Q: The target is a probable molybdenum cofactor guanylyltransferase from Halalkaliarchaeum, and the binder is a nanobody, both numbered sequentially.

Target: MERSCGGEPPGDVVVESILLAGGFSRRFGDREKLTAAVAGEPMVRRVARTVEPLSRRLVVSCRRAQREELAAALGATDGAKRDVPVSFAFDDRPDGGPLAGLASSVDEIGDDADATFVLGGDFPLVRTATVETLLTALGGEFGDREPVDAAVPSVDGRLQPLCAACRTDALRAAVTAVETPHNRAMLSVFDPLSVRTIPADQLPGGDSSFRNVNTPADLQEITGRIESETPDTPAGAKQ

Starting nanobody: QVQLQESGGGLVQAGGSLRLSCAASGNTYGSIIRGWYRQAPGKEREFVAAIGYVGVTVYADSVKGRFTISRDNAKNTVYLQMNSLKPEDTAVYYCASWLRKYWGQGTQVTVSS

Backbone model:
């Protein structure tokens, strides 16, 4: 397939998403935390559904050893029918971190994608409306009306780089310029970019949307939050 | 290639209302965010409102509370309900895709005193 992704003509403004899934789950009891159930479904599946309504396709950044388990959890095994296609990009370097995972996956994003959304696979409380708000902010609809290269939430003044809307060409250039991505913090990818920071309390779901899962206790706490649900979600429904 | 077609403009007295429509045709795959911009004679084009696929809306301060943006995803159409119109709302109103990649031809709104 040498012409275009999936053979479909390019659409309007095109978004593709990267799901950063390559962690070792070291605080999760030697199990893959991303396939652990959150409110009755694999966590990675819930996170993928957050970006899928806004994405042409999803690139999952992971280690090769994770592929089969993640593919099963995502319903992305060989022959599976998906409305939003999934592809995998691999980074097997030990202790590479999320920037190394991003670097291994950014070339899988289509050349015609106008924007890329980057989301960590262990952020099950992020809402689709938050993803859309960050994508909208890329175009300057917040503030001064000038486009920026990236829109990134902050919690108590701390940027949340694992939940970011980016212009695809700017992100690819910034990532390509990093000489040793396995030695660099994820935040450093934003140094050459124009960044719009959005306080999380101005985003759907507020600060708690950016609580991630590192331990089984985190998983229990977050599952309890999901089952208690916000006013916009029917009781017992999963989001 | 996406084509955007505005309709619903016209002449209205101050305090009146108009509803603009923007129909999208062509390959609208990935049509996530749509916006309205306007340009008065001799002025720069300015942002009015935008709406995302899941219903996130943004408004310019000058139109908050008076204008409402909505969309019908099945028809690939975005609407701008403009109430309590003022003479300073007089402009050509443009529908645009997100990131200003595609523009419609514009529709004239004229608000008389």
């Amino acid at each position: 397939m040498e012409r275009s992704c999936g053979g479909e003509p390019p659409g309007d403004v095109v978004v593709e998403s990267i799901l950063l899934a390559g962690g070792f789950s070291r605080r999760f009891g030697d199990r893959e935390k991303l396939t652990a159930a959150v409110a009755g479904e694999p966590m990675v599946r819930r996170v993928a559904r957050t970006v899928e309504p806004l994405s042409r396709r999803l690139v999952v950044s992971c280690r090769r050893a994770q592929r089969e388990e993640l593919a099963a959890a995502l319903g992305a095994t060989d022959g599976a029918k998906r409305d939003v296609p999934v592809s995998f990009a691999f980074d097997d370097r030990p202790d590479g971190g999320p920037l190394a995972g991003l670097a291994s996956s950014v070339d899988e994003i289509g050349d015609d994608a106008d924007a890329t959304f980057v989301l960590g696979g262990d952020f099950p409380l992020v809402r689709t409306a938050t993803v859309e708000t960050l994508l909208t902010a890329l175009g300057g609809e917040f503030g001064d009306r000038e486009p920026v290269d990236a829109a990134v939430p902050s919690v108590d003044g701390r940027l949340q780089p694992l939940c970011a809307a980016c212009r695809t060409d700017a992100l690819r250039a910034a990532v390509t310029a990093v000489e040793t991505p396995h030695n660099r913090a994820m935040l450093s990818v934003f140094d050459p970019l124009s960044v719009r920071t959005i306080p999380a309390d101005q985003l759907p779901g507020g600060d708690s949307s950016f609580r991630n899962v590192n331990t089984p206790a985190d998983l229990q706490e977050i599952t309890g939050r999901i089952e208690s649900e916000t006013p916009d979600t029917p009781a017992g429904a999963k989001q | 290639q996406v084509q955007l077609q505005e309709s619903g403009g016209g002449l209205v007295q101050a305090g009146g209302s108009l509803r603009l429509s923007c129909a999208a045709s062509g390959n609208t795959y990935g049509s996530i965010i749509r916006g309205w911009y306007r340009q008065a004679p001799g002025k720069e084009r300015e942002f009015v409102a935008a709406i995302g696929y899941v219903g996130v809306t943004v408004y310019a301060d000058s139109v908050k509370g008076r204008f409402t943006i909505s969309r019908d995803n099945a028809k690939n159409t975005v609407y701008l309900q403009m109430n309590s119109l003022k003479p300073e709302d007089t402009a050509v109103y443009y529908c645009a895709s997100w990131l200003r990649k595609y523009w419609g031809q514009g529709t004239q709104v004229t608000v008389s005193s």

How does this design sit?

A: Its CDR3 residue W98 rests on a hydrophobic patch around target V13 and L135. Nearby, binder R34 and K101 form salt bridges with target D12 and D114 respectively, while CDR2 lies against the target helix carrying E132. All structures and binding outcomes here are computed predictions, not measurements. Each candidate is built on the template, the best design so far.

Q: Is W98F an upgrade over the template?

A: No, it's a predicted downgrade. Tryptophan touches target V13, V15, A115, L135 and L138, and hydrogen bonds to the L135 backbone. Phenylalanine keeps only the packing against V13 and L135, and binder I32 loses contacts too. With these neighbours, the smaller ring seems to leave the patch underfilled.

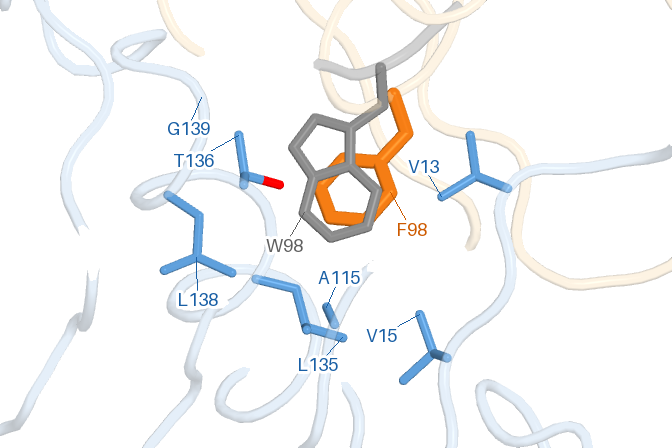
W98F near target V13 and L135, with the old side chain gray, the new one orange and target residues blue. Each close-up shows one of several predicted models, with close polar atoms joined by dashes; the discussion ignores those that don't recur across predictions.

Q: Does Y29A/S97R improve recognition of the target?

A: No, predicted recognition worsens sharply, with no reliable placement of the nanobody. Alanine removes a CDR1 ring that leans on target R56 and bonds to its backbone. Arginine may crowd the spot where serine just grazes target D12 and V13. Either change could be responsible.

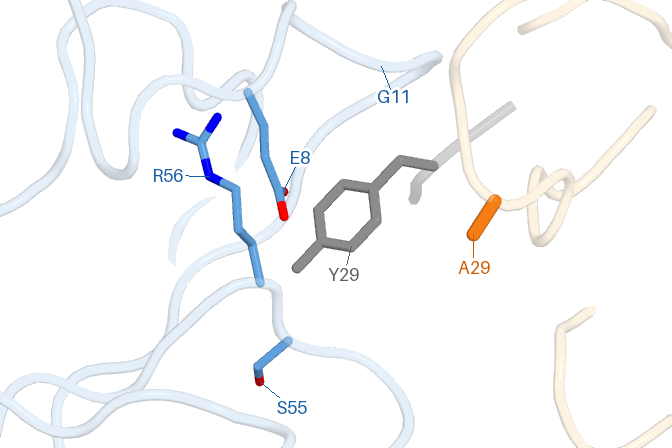
Y29A, overlaid on the template's pose, near target S55 and R56.

Q: Does K101H gain or lose affinity?

A: It loses a great deal of predicted affinity. Lysine pairs with target D114, lies against V13 and bonds to the D12 backbone, whereas the candidate has no dependable pose. Histidine, shorter and mostly uncharged, probably cannot replace that salt bridge.

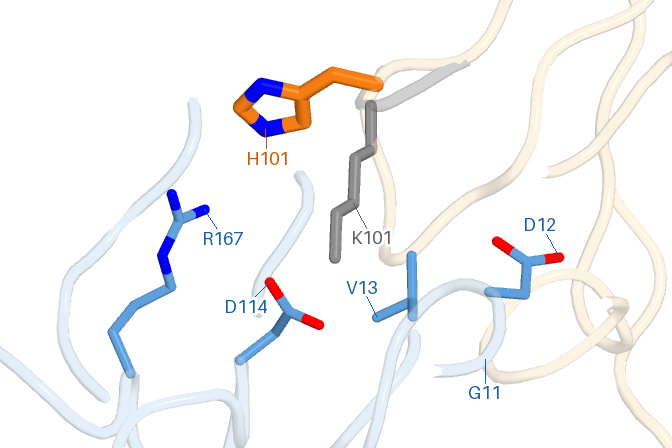
K101H, overlaid on the template's pose, near target D12, V13 and D114.

Q: What does S97D/L99F do to the interaction?

A: It greatly loosens the modelled interaction, leaving the docking uncertain. In CDR3, aspartate brings negative charge near target D12, while phenylalanine replaces a leucine touching target V13 and R167. Charge repulsion is plausible, but the two effects cannot be separated.

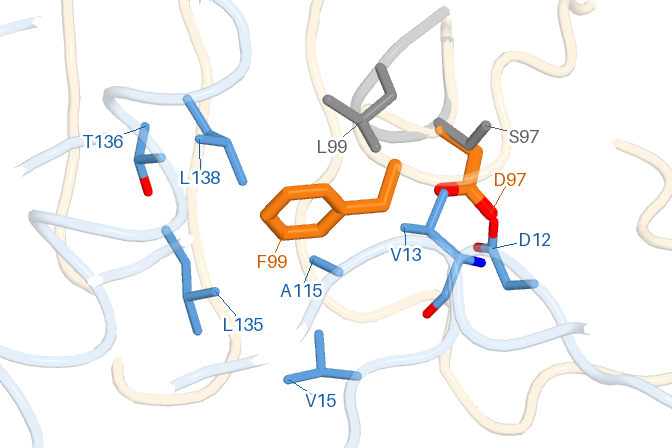
S97D/L99F, overlaid on the template's pose, near target D12, V13 and L138.

Q: Up, down or flat: how does V56H/W98Y affect binding?

A: Far down in the prediction, and no clear binding mode emerges. The CDR2 valine sits against target A129, E132 and T133, and the tryptophan covers the hydrophobic patch. Both replacements add polarity at packed positions, though neither can be blamed alone.

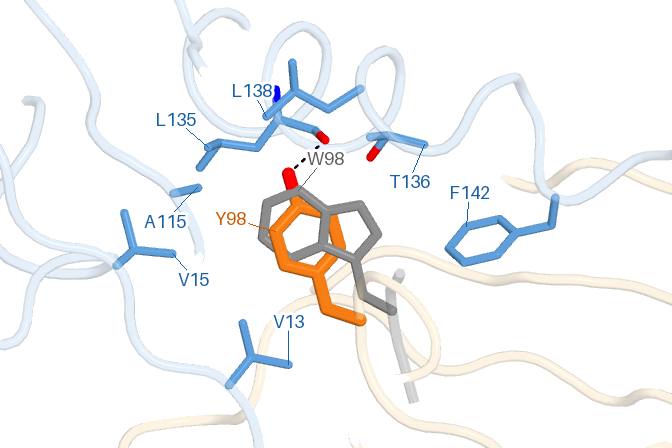
W98Y among target V13, V15, L135 and L138.

Q: Is binding increased, decreased or unchanged with I33T?

A: Predicted binding is greatly decreased. This CDR1 isoleucine rests on target L135 and T136, and with threonine the nanobody cannot be placed with confidence. A hydroxyl probably suits this largely nonpolar spot poorly.

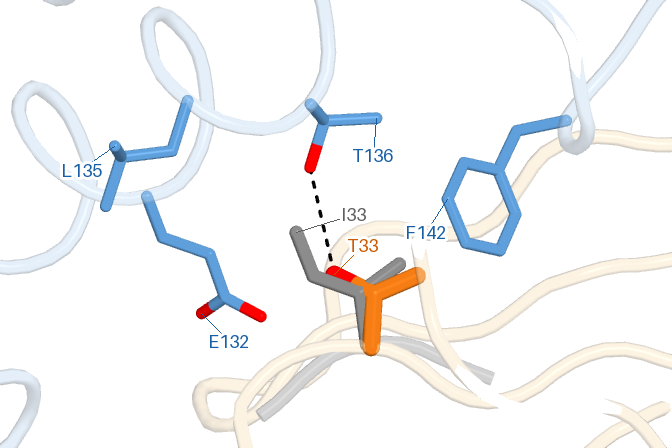
I33T beside target L135 and T136.

Q: Would V54N/R100N be an upgrade?

A: No, it's a large predicted downgrade, with no trustworthy pose. Binder V54 meets target E132 through packing and a backbone hydrogen bond, and binder R100 touches target P147. Asparagine lacks both valine's nonpolar surface and arginine's reach and charge, and either loss might matter.

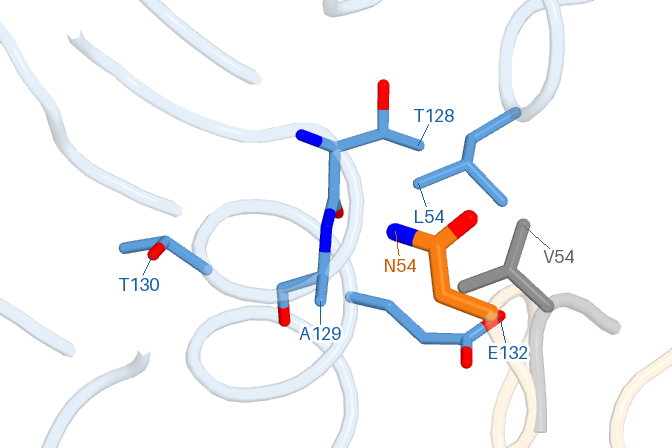
V54N, overlaid on the template's pose, near target T128 and E132.

Q: Does recognition improve with R34Y/Y59E?

A: No, it is predicted to worsen severely, and the complex is left undefined. Tyrosine cannot make the salt bridge to target D12. Binder Y59, in CDR2, has no lasting target contact, but glutamate there could act indirectly, so the bridge is not shown to be essential.

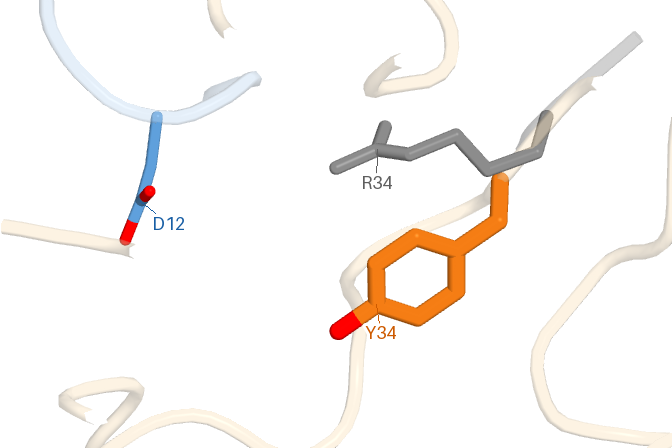
R34Y beside target D12.

Q: Does Y53R lose or gain affinity?

A: It gains predicted affinity and becomes the template. This CDR2 position keeps its backbone hydrogen bond to target E132, and the long arginine side chain adds one to the backbone of target P53. That may outweigh the bonds lost from binder N27 to target P9 and from binder Y29 to target D12.

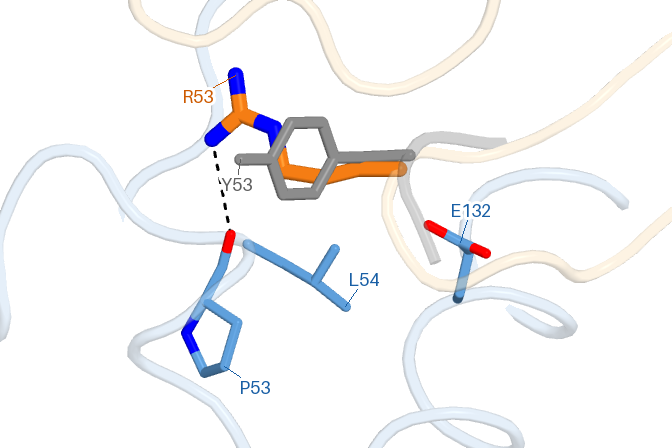
Y53R near target P53, L54 and E132.

Q: What happens to the interaction with Y29F/L99W?

A: It loosens drastically in the prediction, with no settled arrangement. Phenylalanine lacks the hydroxyl that bonds to the backbone of target R56, and tryptophan adds bulk where leucine touches target R167. This candidate cannot tell us which matters.

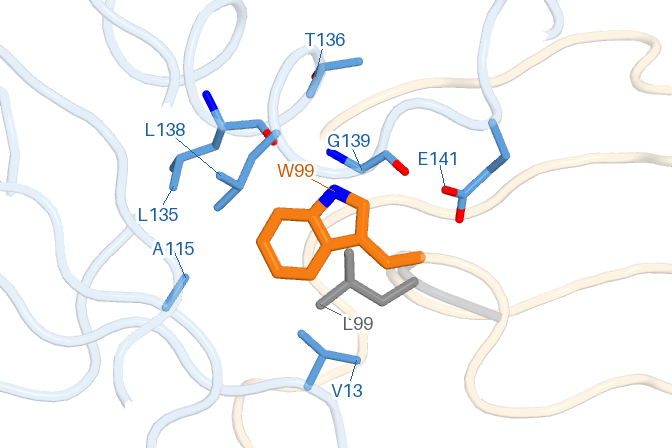
L99W, overlaid on the template's pose, near target V13, A115 and L138.

Q: Is binding up, down or flat with L99W/K101R?

A: Predicted binding is up, and both changes enter the template. Where leucine touches only target R167, tryptophan also covers V13, D114, A115, L138 and G139, taking over A115 and L138 from binder W98. Arginine preserves lysine's contacts, including the salt bridge to target D114. The broader packing is a likely contributor, though neither change is isolated. Evidently, binder W99 can be accommodated when Y29 and R101 accompany it.

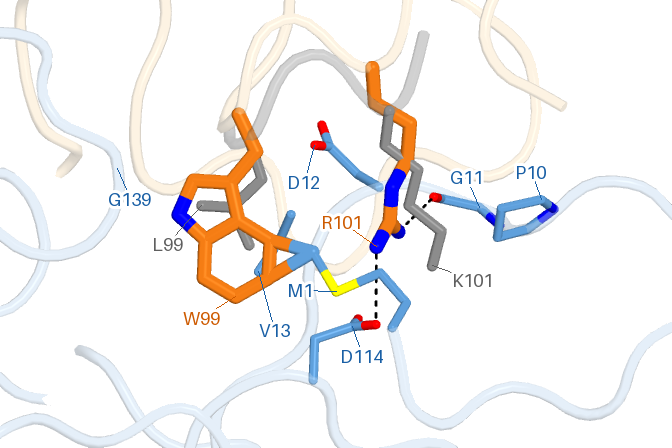
L99W/K101R near target G11, V13, D114 and G139.

Q: How would you classify the effect of G52Y/S97R on binding?

A: As a steep predicted decrease, without a credible pose. Binder G52 only brushes target E132, as binder S97 does target D12, so large replacements may lack room. Every candidate altering S97 fares badly, although always alongside another change.

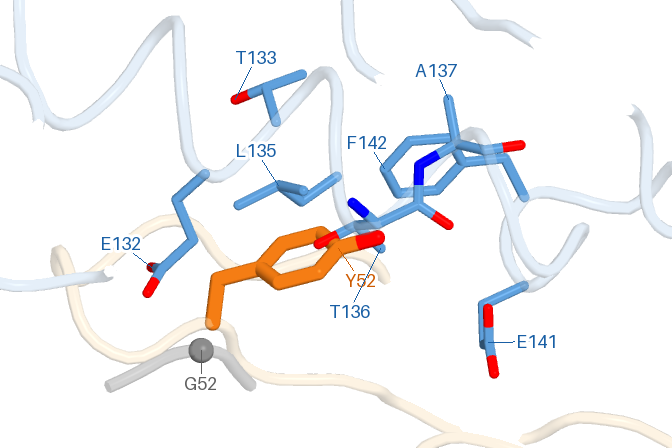
G52Y, overlaid on the template's pose, near target E132 and T136.

Q: Is G30L an upgrade?

A: No, it's a predicted sideways move, so the template stays. The CDR1 glycine skims target V13, whereas leucine rests on target L54. Binder R53, however, loses its bond to target P53, which may cancel the gain.

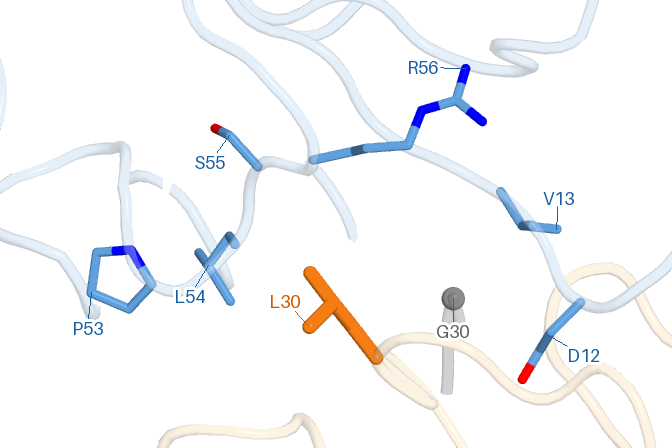
G30L near target V13, P53 and L54.

Q: Does I33V/W98F confer improved recognition?

A: Yes, predicted recognition improves, and both changes carry forward. Valine stays nonpolar but draws back from target T136. Phenylalanine keeps target V13 and L135 and trades V15 for T136. Binder S31 and W99 gain hydrogen bonds to target D12 and L135 respectively, while binder R34 loses its salt bridge. W98F alone hurts the starting design, so context seems to matter: perhaps W99 now covers enough of the patch, or V33 lets the loops settle differently.

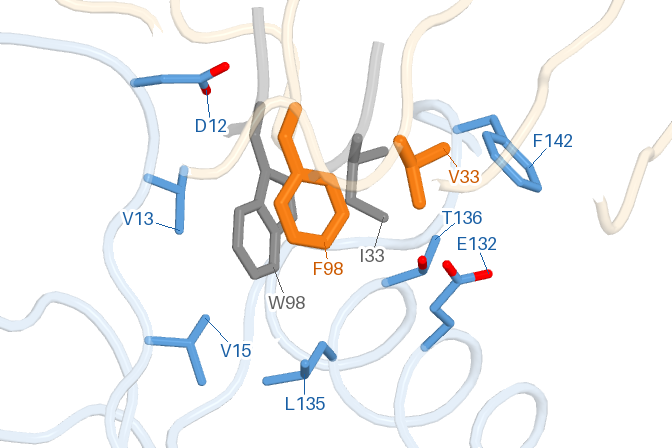
I33V/W98F among target V13, L135, T136 and F142.

Q: Is affinity gained or lost with T28R/R100T?

A: Predicted affinity is lost. Binder R100 now bonds to the backbone of target G139 and E141 and lies along F142 and G143, and threonine keeps none of this. Binder position 28 goes from grazing target D12 to no stable contact, and neighbouring Y29 loses its bonds to target S55 and R56. Either loop could account for the decline.

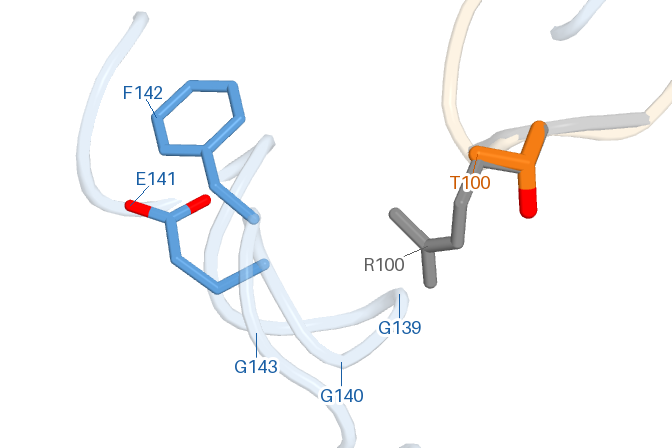
R100T beside the target loop from G139 to G143.

Q: What does Y29H/F98Y do to the interaction?

A: Nothing notable: the modelled interaction holds, and the template stays. Histidine gives up tyrosine's contacts with target V14, S55 and R56. Binder Y98 keeps target V13 and L135, swaps T136 for E141 and bonds to the L135 backbone, while binder R34 regains its salt bridge. Gains and losses appear to balance.

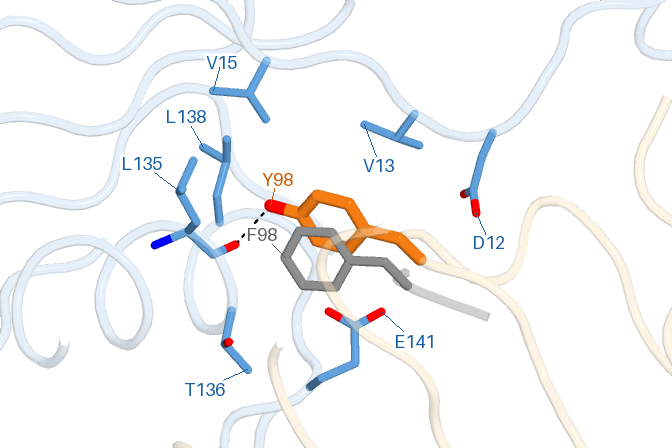
F98Y near target V13, L135 and E141.

Q: Which design is best overall?

A: The one carrying I33V/Y53R/W98F/L99W/K101R, which has a confidently modelled interface and is predicted to bind far better than the start.

Its sequence: QVQLQESGGGLVQAGGSLRLSCAASGNTYGSIVRGWYRQAPGKEREFVAAIGRVGVTVYADSVKGRFTISRDNAKNTVYLQMNSLKPEDTAVYYCASFWRRYWGQGTQVTVSS

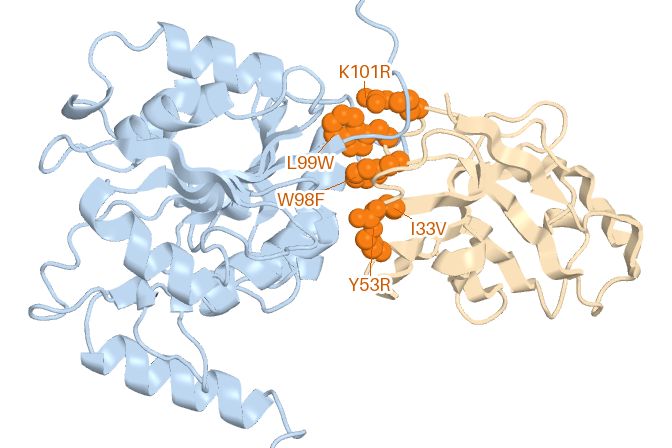
The final complex, with the target pale blue, the binder pale orange and the side chains that differ from the start as orange spheres.

Q: What does this target want from a binder?

A: The predictions favor aromatic residues at binder positions 98 and 99, best as phenylalanine then tryptophan, over target V13, A115, L135 and L138. Around that core they favor long, basic side chains: binder R101 for target D114, binder R100 for the backbone of target G139 and E141, and binder R53 for that of target P53. Binder position 33 does best nonpolar, and tyrosine at 29 is useful, though its loss can apparently be offset.

They disfavor threonine at binder position 33 and histidine at 101. Less certainly, since the evidence comes from paired changes, they discourage bulk at 52, charge at 97 and short side chains at 100.